The target was a DUF1659 domain-containing protein from the Terrabacteria group.

Target sequence: MGKMQLLFSNEVTLDDNRSMRLEYKITENLKADSGEPYYGIQIAKYLGNNVEIDEIKGISYSKDKVEAIIKILYENVVTPISMVEIIDDLITLEAV

Starting nanobody, numbered sequentially along the chain: EVQLVESGGGLVQAGGSLRLSCVASGITIRNRNIAWYRQPPGNERDWVATIHSGGRNYADSVKGRFTVSRDNAKNTLYLQMNSLEPEDTATYYCWDISAKIWGQGTLVTVSS

Co-folded model of the target and the binder:
Amino acid sequence: MGKMQLLFSNEVTLDDNRSMRLEYKITENLKADSGEPYYGIQIAKYLGNNVEIDEIKGISYSKDKVEAIIKILYENVVTPISMVEIIDDLITLEAV
Amino acid sequence: EVQLVESGGGLVQAGGSLRLSCVASGITIRNRNIAWYRQPPGNERDWVATIHSGGRNYADSVKGRFTVSRDNAKNTLYLQMNSLEPEDTATYYCWDISAKIWGQGTLVTVSS
């Protein structure tokens, strides 16, 4: 039942001529106990026939906050391998 | 400790050009995605451009006028700004998303 919406994508030609595509998506899942939507982030990397995906399913009840984080990830070309650490850092910096 | 220090800002007439520098220490810029952001007076910080291993990305508002580049020997990132408009007036920051601290930035004022 979770929803997923693509917000941004990048396409990059690497030095070895392979094409890498990055997709940045907001996810929506309902909390089991309340039914309230809770928003997360998925990044998918497509490189040749290979796909690498990572996701944090629940970050905030605020869609606007999660969208702002996704925009920063897109702007800085963040990949799945580093997304969890970077998102944790971004959340921590806002709390300070 | 990672530091990114911006310089090269100043007052310039509309239509003019300016080159900003971002000197890095504590990291080697060769392997990193590094971005330019700007904060117009009284407004939120806006993305300008990012340099990364696969090339360079630009915000639509600056595409064709600004060029980001790097000099790995000097560990320095550059932003060449051409055809400047009053709307480009802002404090400009460079930022490595893995770095946790913004610097002071460099002020660019474009007069009509």

All structures and effects on binding described here were computed predictions, and none was measured.

The first mutant carried Lys100→Leu in the binder's CDR3, where the lysine had formed a salt bridge with target Asp89. Under this replacement, the interface was predicted to become stronger, and the mutant became the parent sequence. Leu100 lay against target Asp89, Leu90 and Leu93, and framework Trp47 gained a hydrogen bond to the backbone of target Glu75. This partly hydrophobic helical surface apparently suited an uncharged residue better than lysine, despite the lost salt bridge.

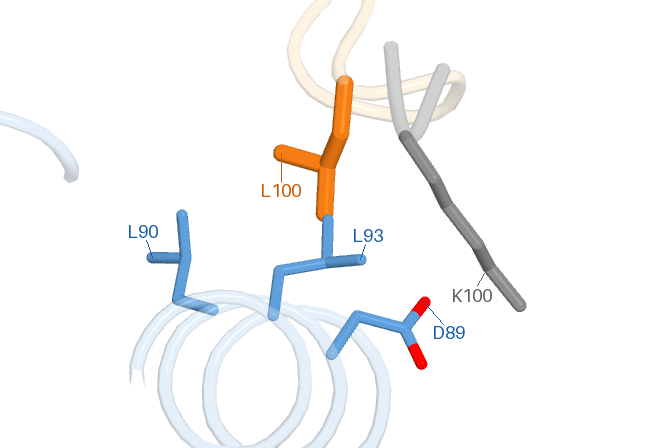
Lys100→Leu near target Asp89, Leu90 and Leu93, with the old side chain in gray, the new one in orange and target residues in blue. In every panel, a dashed line is a polar contact in that particular model; the text counts only contacts that most of the models share.

Gly54→Ser altered a CDR2 residue that had only grazed target Thr13, Leu14 and Asp15. Once serine was in the sequence, predicted affinity was essentially unchanged, and the parent sequence was kept. Ser54 rested against target Leu14 and Asp15, a contact probably too modest to matter.

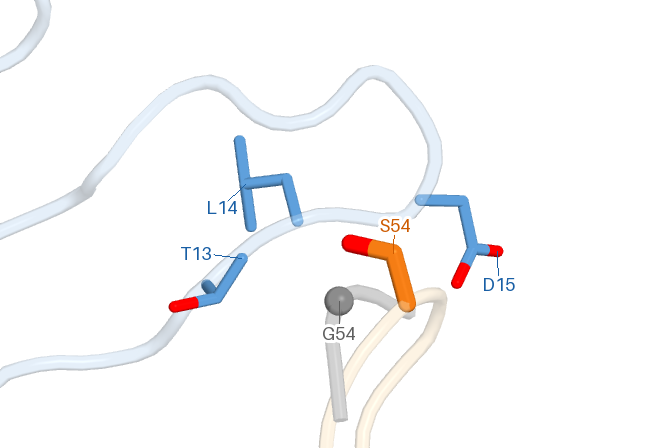
Gly54→Ser near target Thr13, Leu14 and Asp15.

The next mutant combined Asn33→Tyr in CDR1 with Thr50→Gln and Asn57→His in CDR2. Asn33 had hydrogen-bonded to the backbone of target Asn76 and Val77, and Thr50 to that of Glu75, while Asn57 had made only marginal contact. In comparison to the parent sequence, the mutant showed a large loss of predicted affinity and was discarded. It could not be placed reliably on the target. Larger side chains may have disrupted the short-range backbone bonds, although no replacement could be blamed individually.

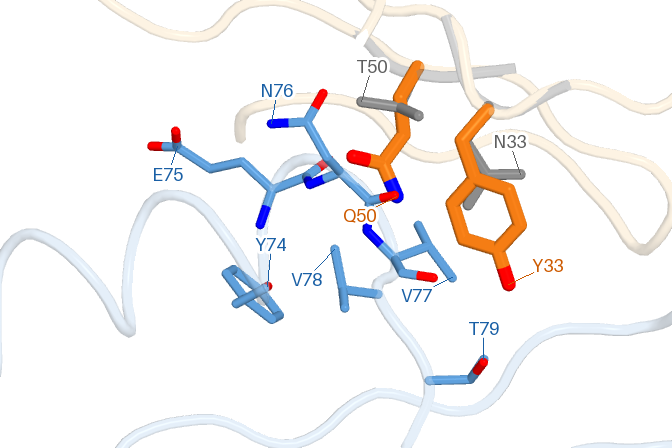
Asn33→Tyr and Thr50→Gln, superimposed on the parent complex, near target residues Tyr74 to Thr79.

His52→Tyr in CDR2 was paired with Ala99→Ser in CDR3. His52 had contacted target Val12 and Val77, whereas Ala99 had no persistent partner. The binder bearing both was predicted to adhere better than the parent sequence and replaced it. Tyr52 covered the same valines, Ser99 stayed off the interface, and binder Asn57 gained a hydrogen bond to the backbone of target Tyr74. A larger aromatic ring on a hydrophobic patch was the likelier explanation, but it was not tested separately.

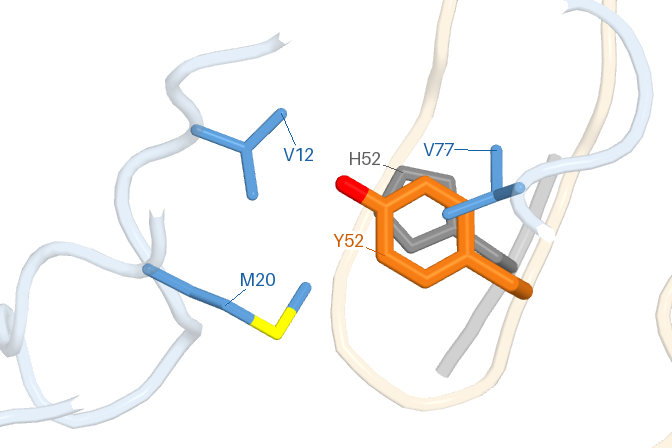
His52→Tyr near target Val12, Met20 and Val77.

Leu100→Lys restored the original residue where leucine had touched target Asp89, Leu90 and Leu93. This variant was expected to bind far less strongly, so leucine was retained. Lys100 reached target Asp89 and Leu93 but neither contacted Leu90 nor recovered its salt bridge. An unpaired charge beside hydrophobic residues was a plausible cost.

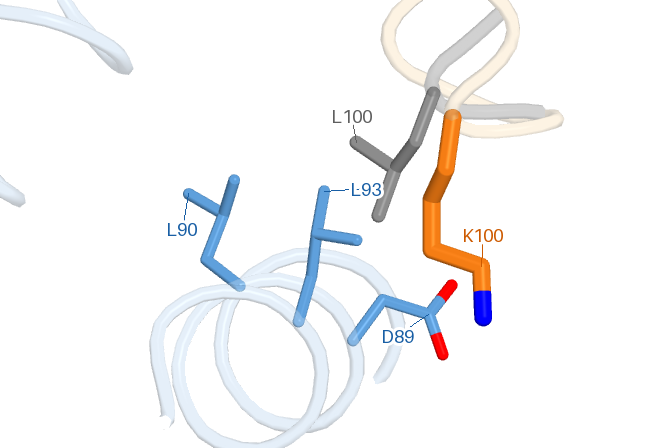
Leu100→Lys near target Asp89, Leu90 and Leu93.

Tyr52→Gly, Ser53→Ala and Asn57→Lys were introduced together in CDR2. Tyr52 had covered target Val12 and Val77, Ser53 had no stable contact, and Asn57 had bonded to the Tyr74 backbone and touched Val77. The replacements were predicted to make a looser binder than the parent sequence and were not kept. Lys57 hydrogen-bonded to target Asn10 and Tyr74, but neither Gly52 nor Ala53 engaged the target. Loss of the aromatic ring may have outweighed the new polar contacts.

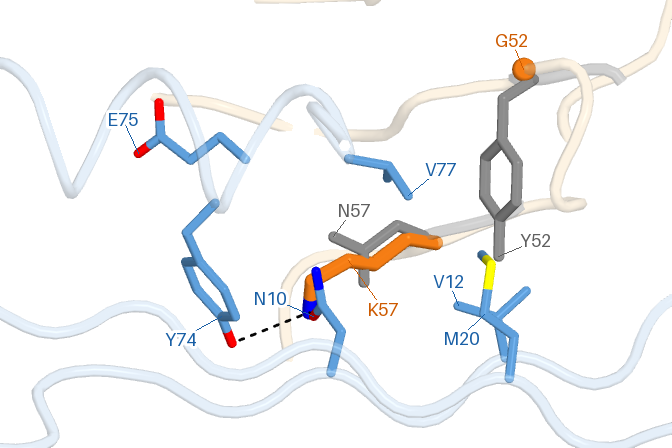
Asn57→Lys and Tyr52→Gly near target Asn10, Val12, Met20, Tyr74, Glu75 and Val77.

Another mutant carried Tyr52→Asp, Gly54→Leu and, in CDR3, Ser98→Ile. Tyr52 had lain on the target valines, while Gly54 had skimmed the segment around target Asp15 and Ser98 had skimmed Asp89. Under these replacements, the modelled interface became much weaker, and the parent sequence stood. Leu54 reached target Leu14 and Met20, and Ile98 reached Ile86. However, Asp52 retained only target Val77, and binder Leu100 lost target Leu90. A carboxylate on the hydrophobic patch was a likely, though unisolated, cause.

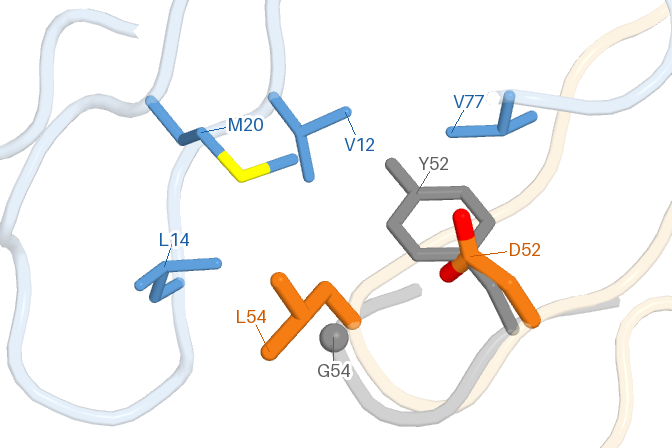
Gly54→Leu and Tyr52→Asp near target Val12, Leu14, Met20 and Val77.

Tyr52→Phe, Gly54→Ser and Asn57→Ser were then combined. As before, Tyr52 had contacted target Val12 and Val77, Gly54 had made little contact, and Asn57 had bonded to the Tyr74 backbone. Once these were in the sequence, predicted affinity was higher, and this mutant became the parent sequence. Phe52 extended its contacts to target Leu14 and Met20, Ser54 formed a backbone-to-backbone hydrogen bond with Asp15, and Ser57 bonded to Asn10. Binder Arg56 also gained a salt bridge with target Asp15, and binder Trp47 met target Tyr74. Without a hydroxyl, the ring may have settled further into the hydrophobic patch. Gly54→Ser had been neutral alone, but the contributions within this combination were not resolved.

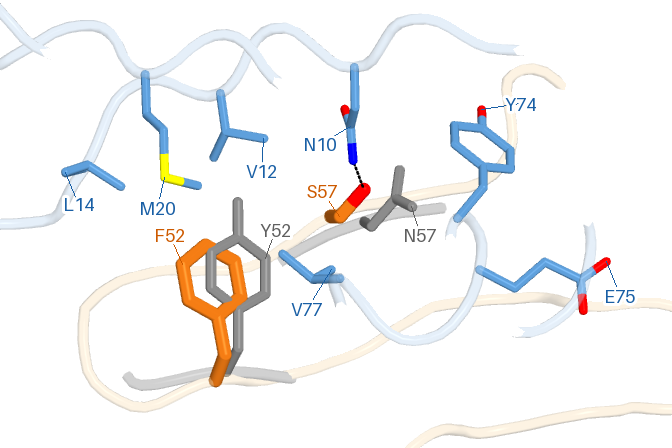
Tyr52→Phe and Asn57→Ser near target Asn10, Val12, Leu14, Met20, Tyr74 and Val77.

Gly55→Tyr in CDR2 was paired with Leu100→Ile. Gly55 had brushed target Asp15, and Leu100 had by now been resting on Asp89 and Leu93. Relative to the parent sequence, the mutant showed a large loss of computed affinity and was set aside. Tyr55 contacted target Val12 and Val77, Ile100 added Leu90, and binder Ser53 and Ser54 made new hydrogen bonds to target Asp15. Framework Tyr37 and Trp47, however, lost contacts with target Tyr74 and Glu75, suggesting that the gains in the loops came at the framework's expense.

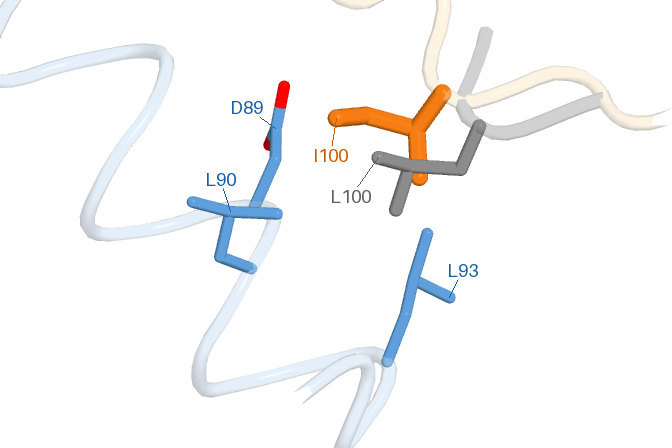
Leu100→Ile near target Asp89, Leu90 and Leu93.

Ser54→Asp changed the residue whose backbone had bonded to that of target Asp15. The binder bearing it was predicted to adhere far worse than the parent sequence and was dropped. It moved to a different pose, in which Asp54 formed a salt bridge with target Lys45 and contacted Arg18 and Leu47. Binder Arg32 paired with target Glu85, while Tyr37 lost its bonds to target Glu75 and Asn76. Repulsion from target Asp15 may have disfavored the original arrangement.

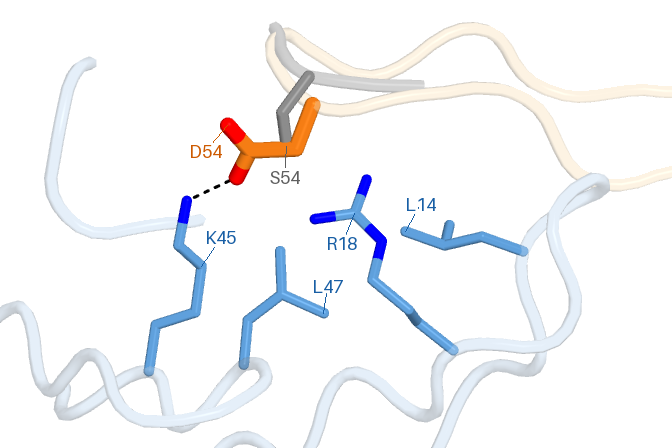
Ser54→Asp, with parent and mutant superimposed, near target Leu14, Arg18, Lys45 and Leu47.

Thr50→Gly, Ser54→Glu and Leu100→Phe were tested together. Thr50 had bonded to the target's Glu75 backbone and touched Asn76 and Val77, Ser54 had bonded to Asp15, and Leu100 had contacted Asp89 and Leu93. This variant was expected to bind much less strongly and was not carried forward. Gly50 made almost no contact, Glu54 kept the backbone bond but brought an acid beside target Asp15, and Phe100 lay on Leu90 and Leu93. Binder Phe52 also lost target Leu14. Both the missing threonine bond and the added charge could have contributed.

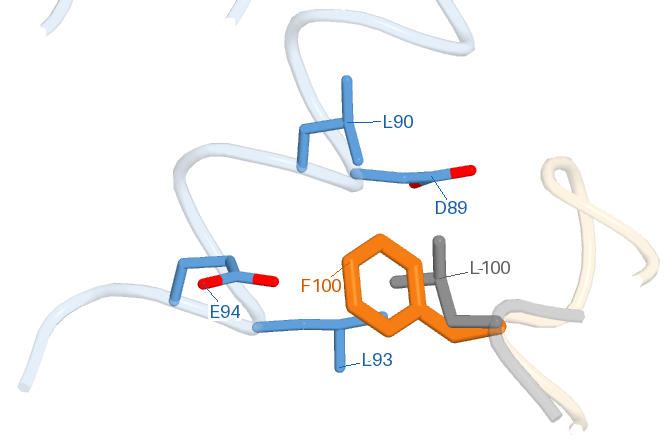
Leu100→Phe near target Asp89, Leu90, Leu93 and Glu94.

A further mutant carried Asn33→Ser, Gly55→Asp and, in CDR3, Trp95→Ser. Asn33 had bonded to the backbone of target Asn76 and Val77, Gly55 had lain near Asp15, and Trp95 had rested on Ile72 and Asn76. Together they were predicted to yield a far looser binder, and the parent sequence was kept. No dependable pose emerged. The serines were presumably too short to preserve those contacts, and Asp55 may have repelled target Asp15.

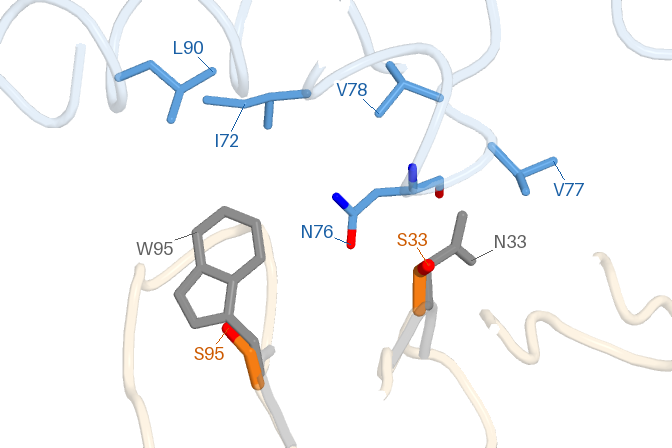
Asn33→Ser and Trp95→Ser, superimposed on the parent complex, near target Ile72, Asn76, Val77, Val78 and Leu90.

Asn33→Phe was combined with Ser57→Val and, in CDR3, Ile97→Tyr. Asn33 had supplied its backbone bonds, Ser57 had bonded to target Asn10, and Ile97 had contacted Asn76 and Ile86. Under these replacements, the interface was predicted to weaken greatly, and none was adopted. The binder's placement was uncertain. Neither the phenylalanine nor the valine side chain could hydrogen-bond, and tyrosine may have been too bulky for the space beside the target helices.

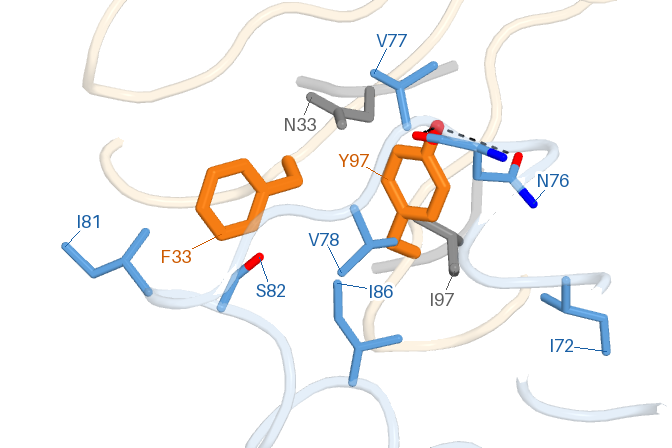
Ile97→Tyr and Asn33→Phe near target Ile72, Asn76, Val77, Val78, Ile81, Ser82 and Ile86.

Ala35→Asp in CDR1 was paired with Leu100→Ser. Ala35 had only just reached target Asn76, and Leu100 had contacted Asp89 and Leu93. Once both were in the sequence, computed affinity was far lower, so the parent sequence remained. The mutant had no reliable pose. A charge buried near target Asn76 was one possible cause, but it could not be separated from the replacement at position 100.

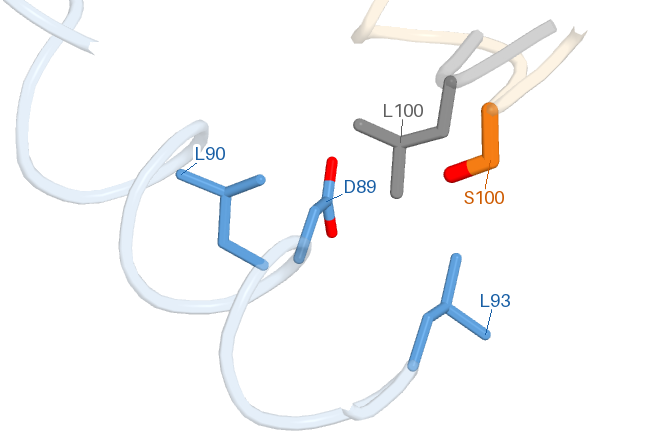
Leu100→Ser, superimposed on the parent complex, near target Asp89, Leu90 and Leu93.

Leu100→Gly removed the side chain that had rested on target Asp89 and Leu93. Compared with the parent sequence, the mutant showed no appreciable change in predicted affinity, and leucine stayed. Gly100 kept only a faint contact with target Leu93. The leucine contacts therefore appeared dispensable, and the earlier benefit of Lys100→Leu may have come mainly from removing lysine.

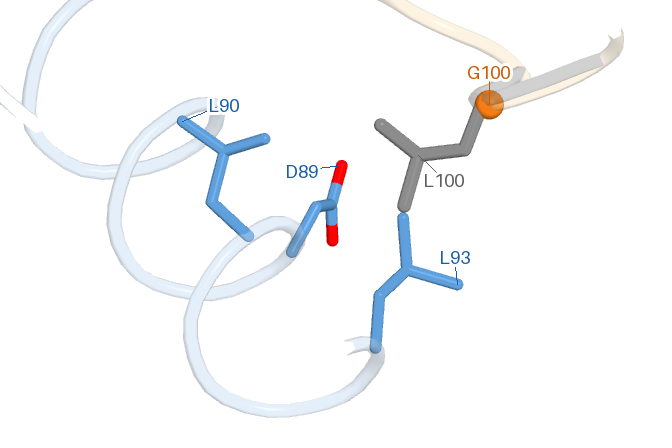
Leu100→Gly near target Asp89, Leu90 and Leu93.

Ser57→Val was next tested alone, replacing the hydroxyl that had bonded to target Asn10. The binder bearing it was predicted to adhere far worse than the parent sequence and was rejected. The pose shifted, placing Val57 on target Val12 and Leu14 and binder Arg32 against target Glu85, while Tyr37 lost its bonds to target Glu75 and Asn76. Position 57 seemed to need a polar group, since serine and asparagine had both found hydrogen-bond partners in the original pose.

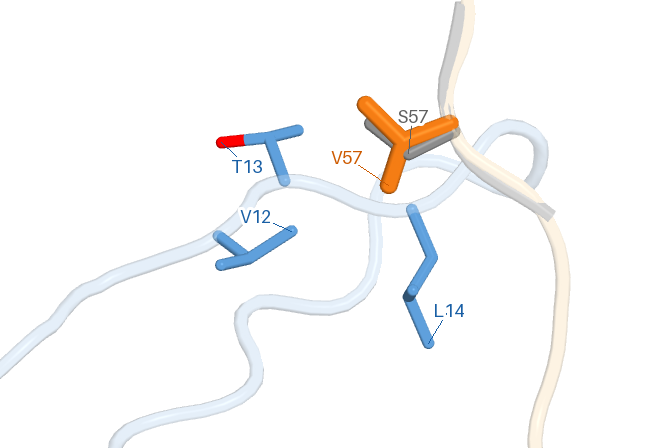
Ser57→Val, with parent and mutant superimposed, near target Val12, Thr13 and Leu14.

Ser54→Phe and Gly55→Asn altered adjacent CDR2 residues, of which the first had bonded to the backbone of target Asp15 and the second had lain loosely beside it. This variant was expected to bind far less strongly and was not retained. Phe54 touched target Asp15 without the backbone bond, and Asn55 contacted Val12 and bonded to the Thr13 backbone. Meanwhile, binder Phe52 lost target Leu14, Thr50 lost Val77, and Trp47 lost Tyr74. The added bulk, or loss of glycine's flexibility, may have unseated the loop.

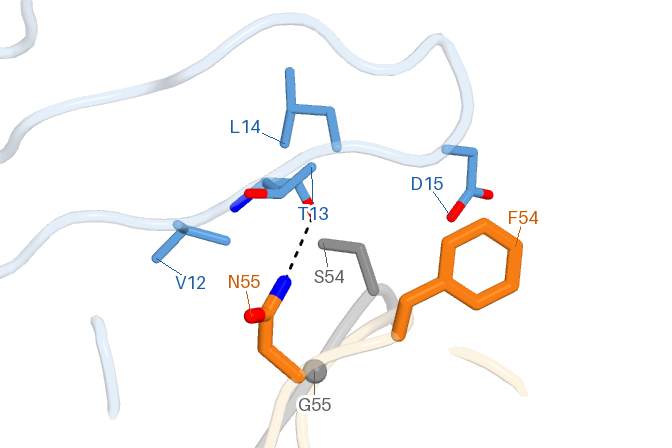
Ser54→Phe and Gly55→Asn, with parent and mutant superimposed, near target Val12, Thr13, Leu14 and Asp15.

Asn33→Asp exchanged the amide that had bonded to the backbone of target Asn76 and Val77 for a carboxylate of similar size. It was predicted to make a much looser binder than the parent sequence, and asparagine was kept. The binder shifted, with Asp33 bonding to target Thr79 instead and Tyr37 again losing target Glu75 and Asn76. Unlike asparagine, a charged aspartate side chain cannot donate a hydrogen bond to a backbone carbonyl, which probably explained the difference.

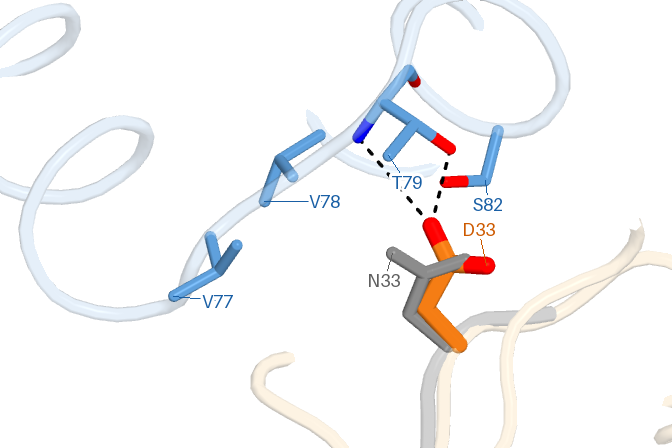
Asn33→Asp, with parent and mutant superimposed, near target Val77, Val78, Thr79 and Ser82.

Ser54→Arg placed a positive charge on the residue that had bonded to the backbone of target Asp15. Under this replacement, the modelled interface became neither stronger nor weaker, and the parent sequence was unchanged. Arg54 preserved the backbone bond and contacted target Leu14, but lay close to the like-charged Arg18. These effects may have offset each other.

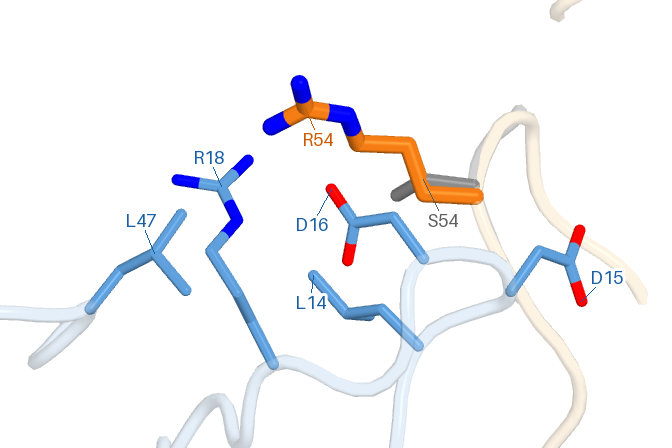
Ser54→Arg near target Leu14, Asp15, Asp16, Arg18 and Leu47.

The best design overall carried His52→Phe, Gly54→Ser, Asn57→Ser, Ala99→Ser and Lys100→Leu. It was predicted to bind far more strongly than the starting nanobody, with a confidently modelled interface.

Final sequence: EVQLVESGGGLVQAGGSLRLSCVASGITIRNRNIAWYRQPPGNERDWVATIFSSGRSYADSVKGRFTVSRDNAKNTLYLQMNSLEPEDTATYYCWDISSLIWGQGTLVTVSS

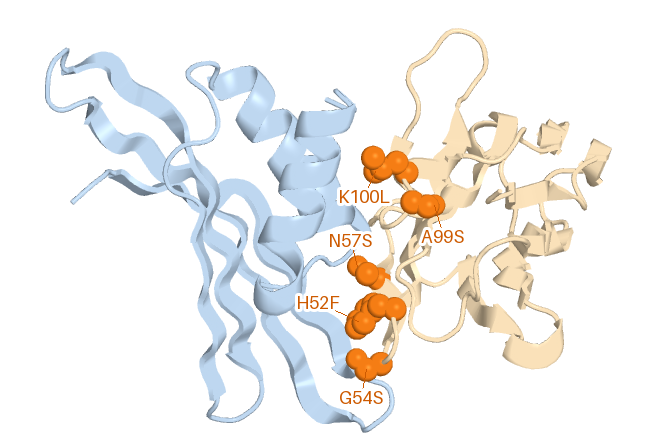
The whole final complex, with the target in pale blue, the binder in pale orange and side chains that differ from the start as orange spheres.

The predictions favored a binder anchored on target Glu75, Asn76 and Val77, where a helix gives way to a loop. Binder Asn33, Tyr37, Trp47 and Thr50 supplied the hydrogen bonds there, many of them to backbone, and position 33 appeared to need its neutral amide. Binder Trp95 and Ile97 added hydrophobic contact with target Ile72 and Ile86, although neither was varied alone. In CDR2, the preferred arrangement was an aromatic ring at position 52, with phenylalanine covering target Val12, Leu14, Met20 and Val77. It was accompanied by a small polar residue at position 57 facing target Asn10, and by Arg56 paired with target Asp15.

Binder position 54 tolerated glycine, serine or arginine, and position 100 accepted leucine or glycine. The predictions disfavored aspartate at 33 or 54, valine at 57 and lysine at 100. On the weaker evidence of combined replacements, they also disfavored losing the ring at 52 or replacing Thr50 or Gly55. New contacts elsewhere did not compensate in any mutant that lost the framework's hold on target Glu75 and Asn76.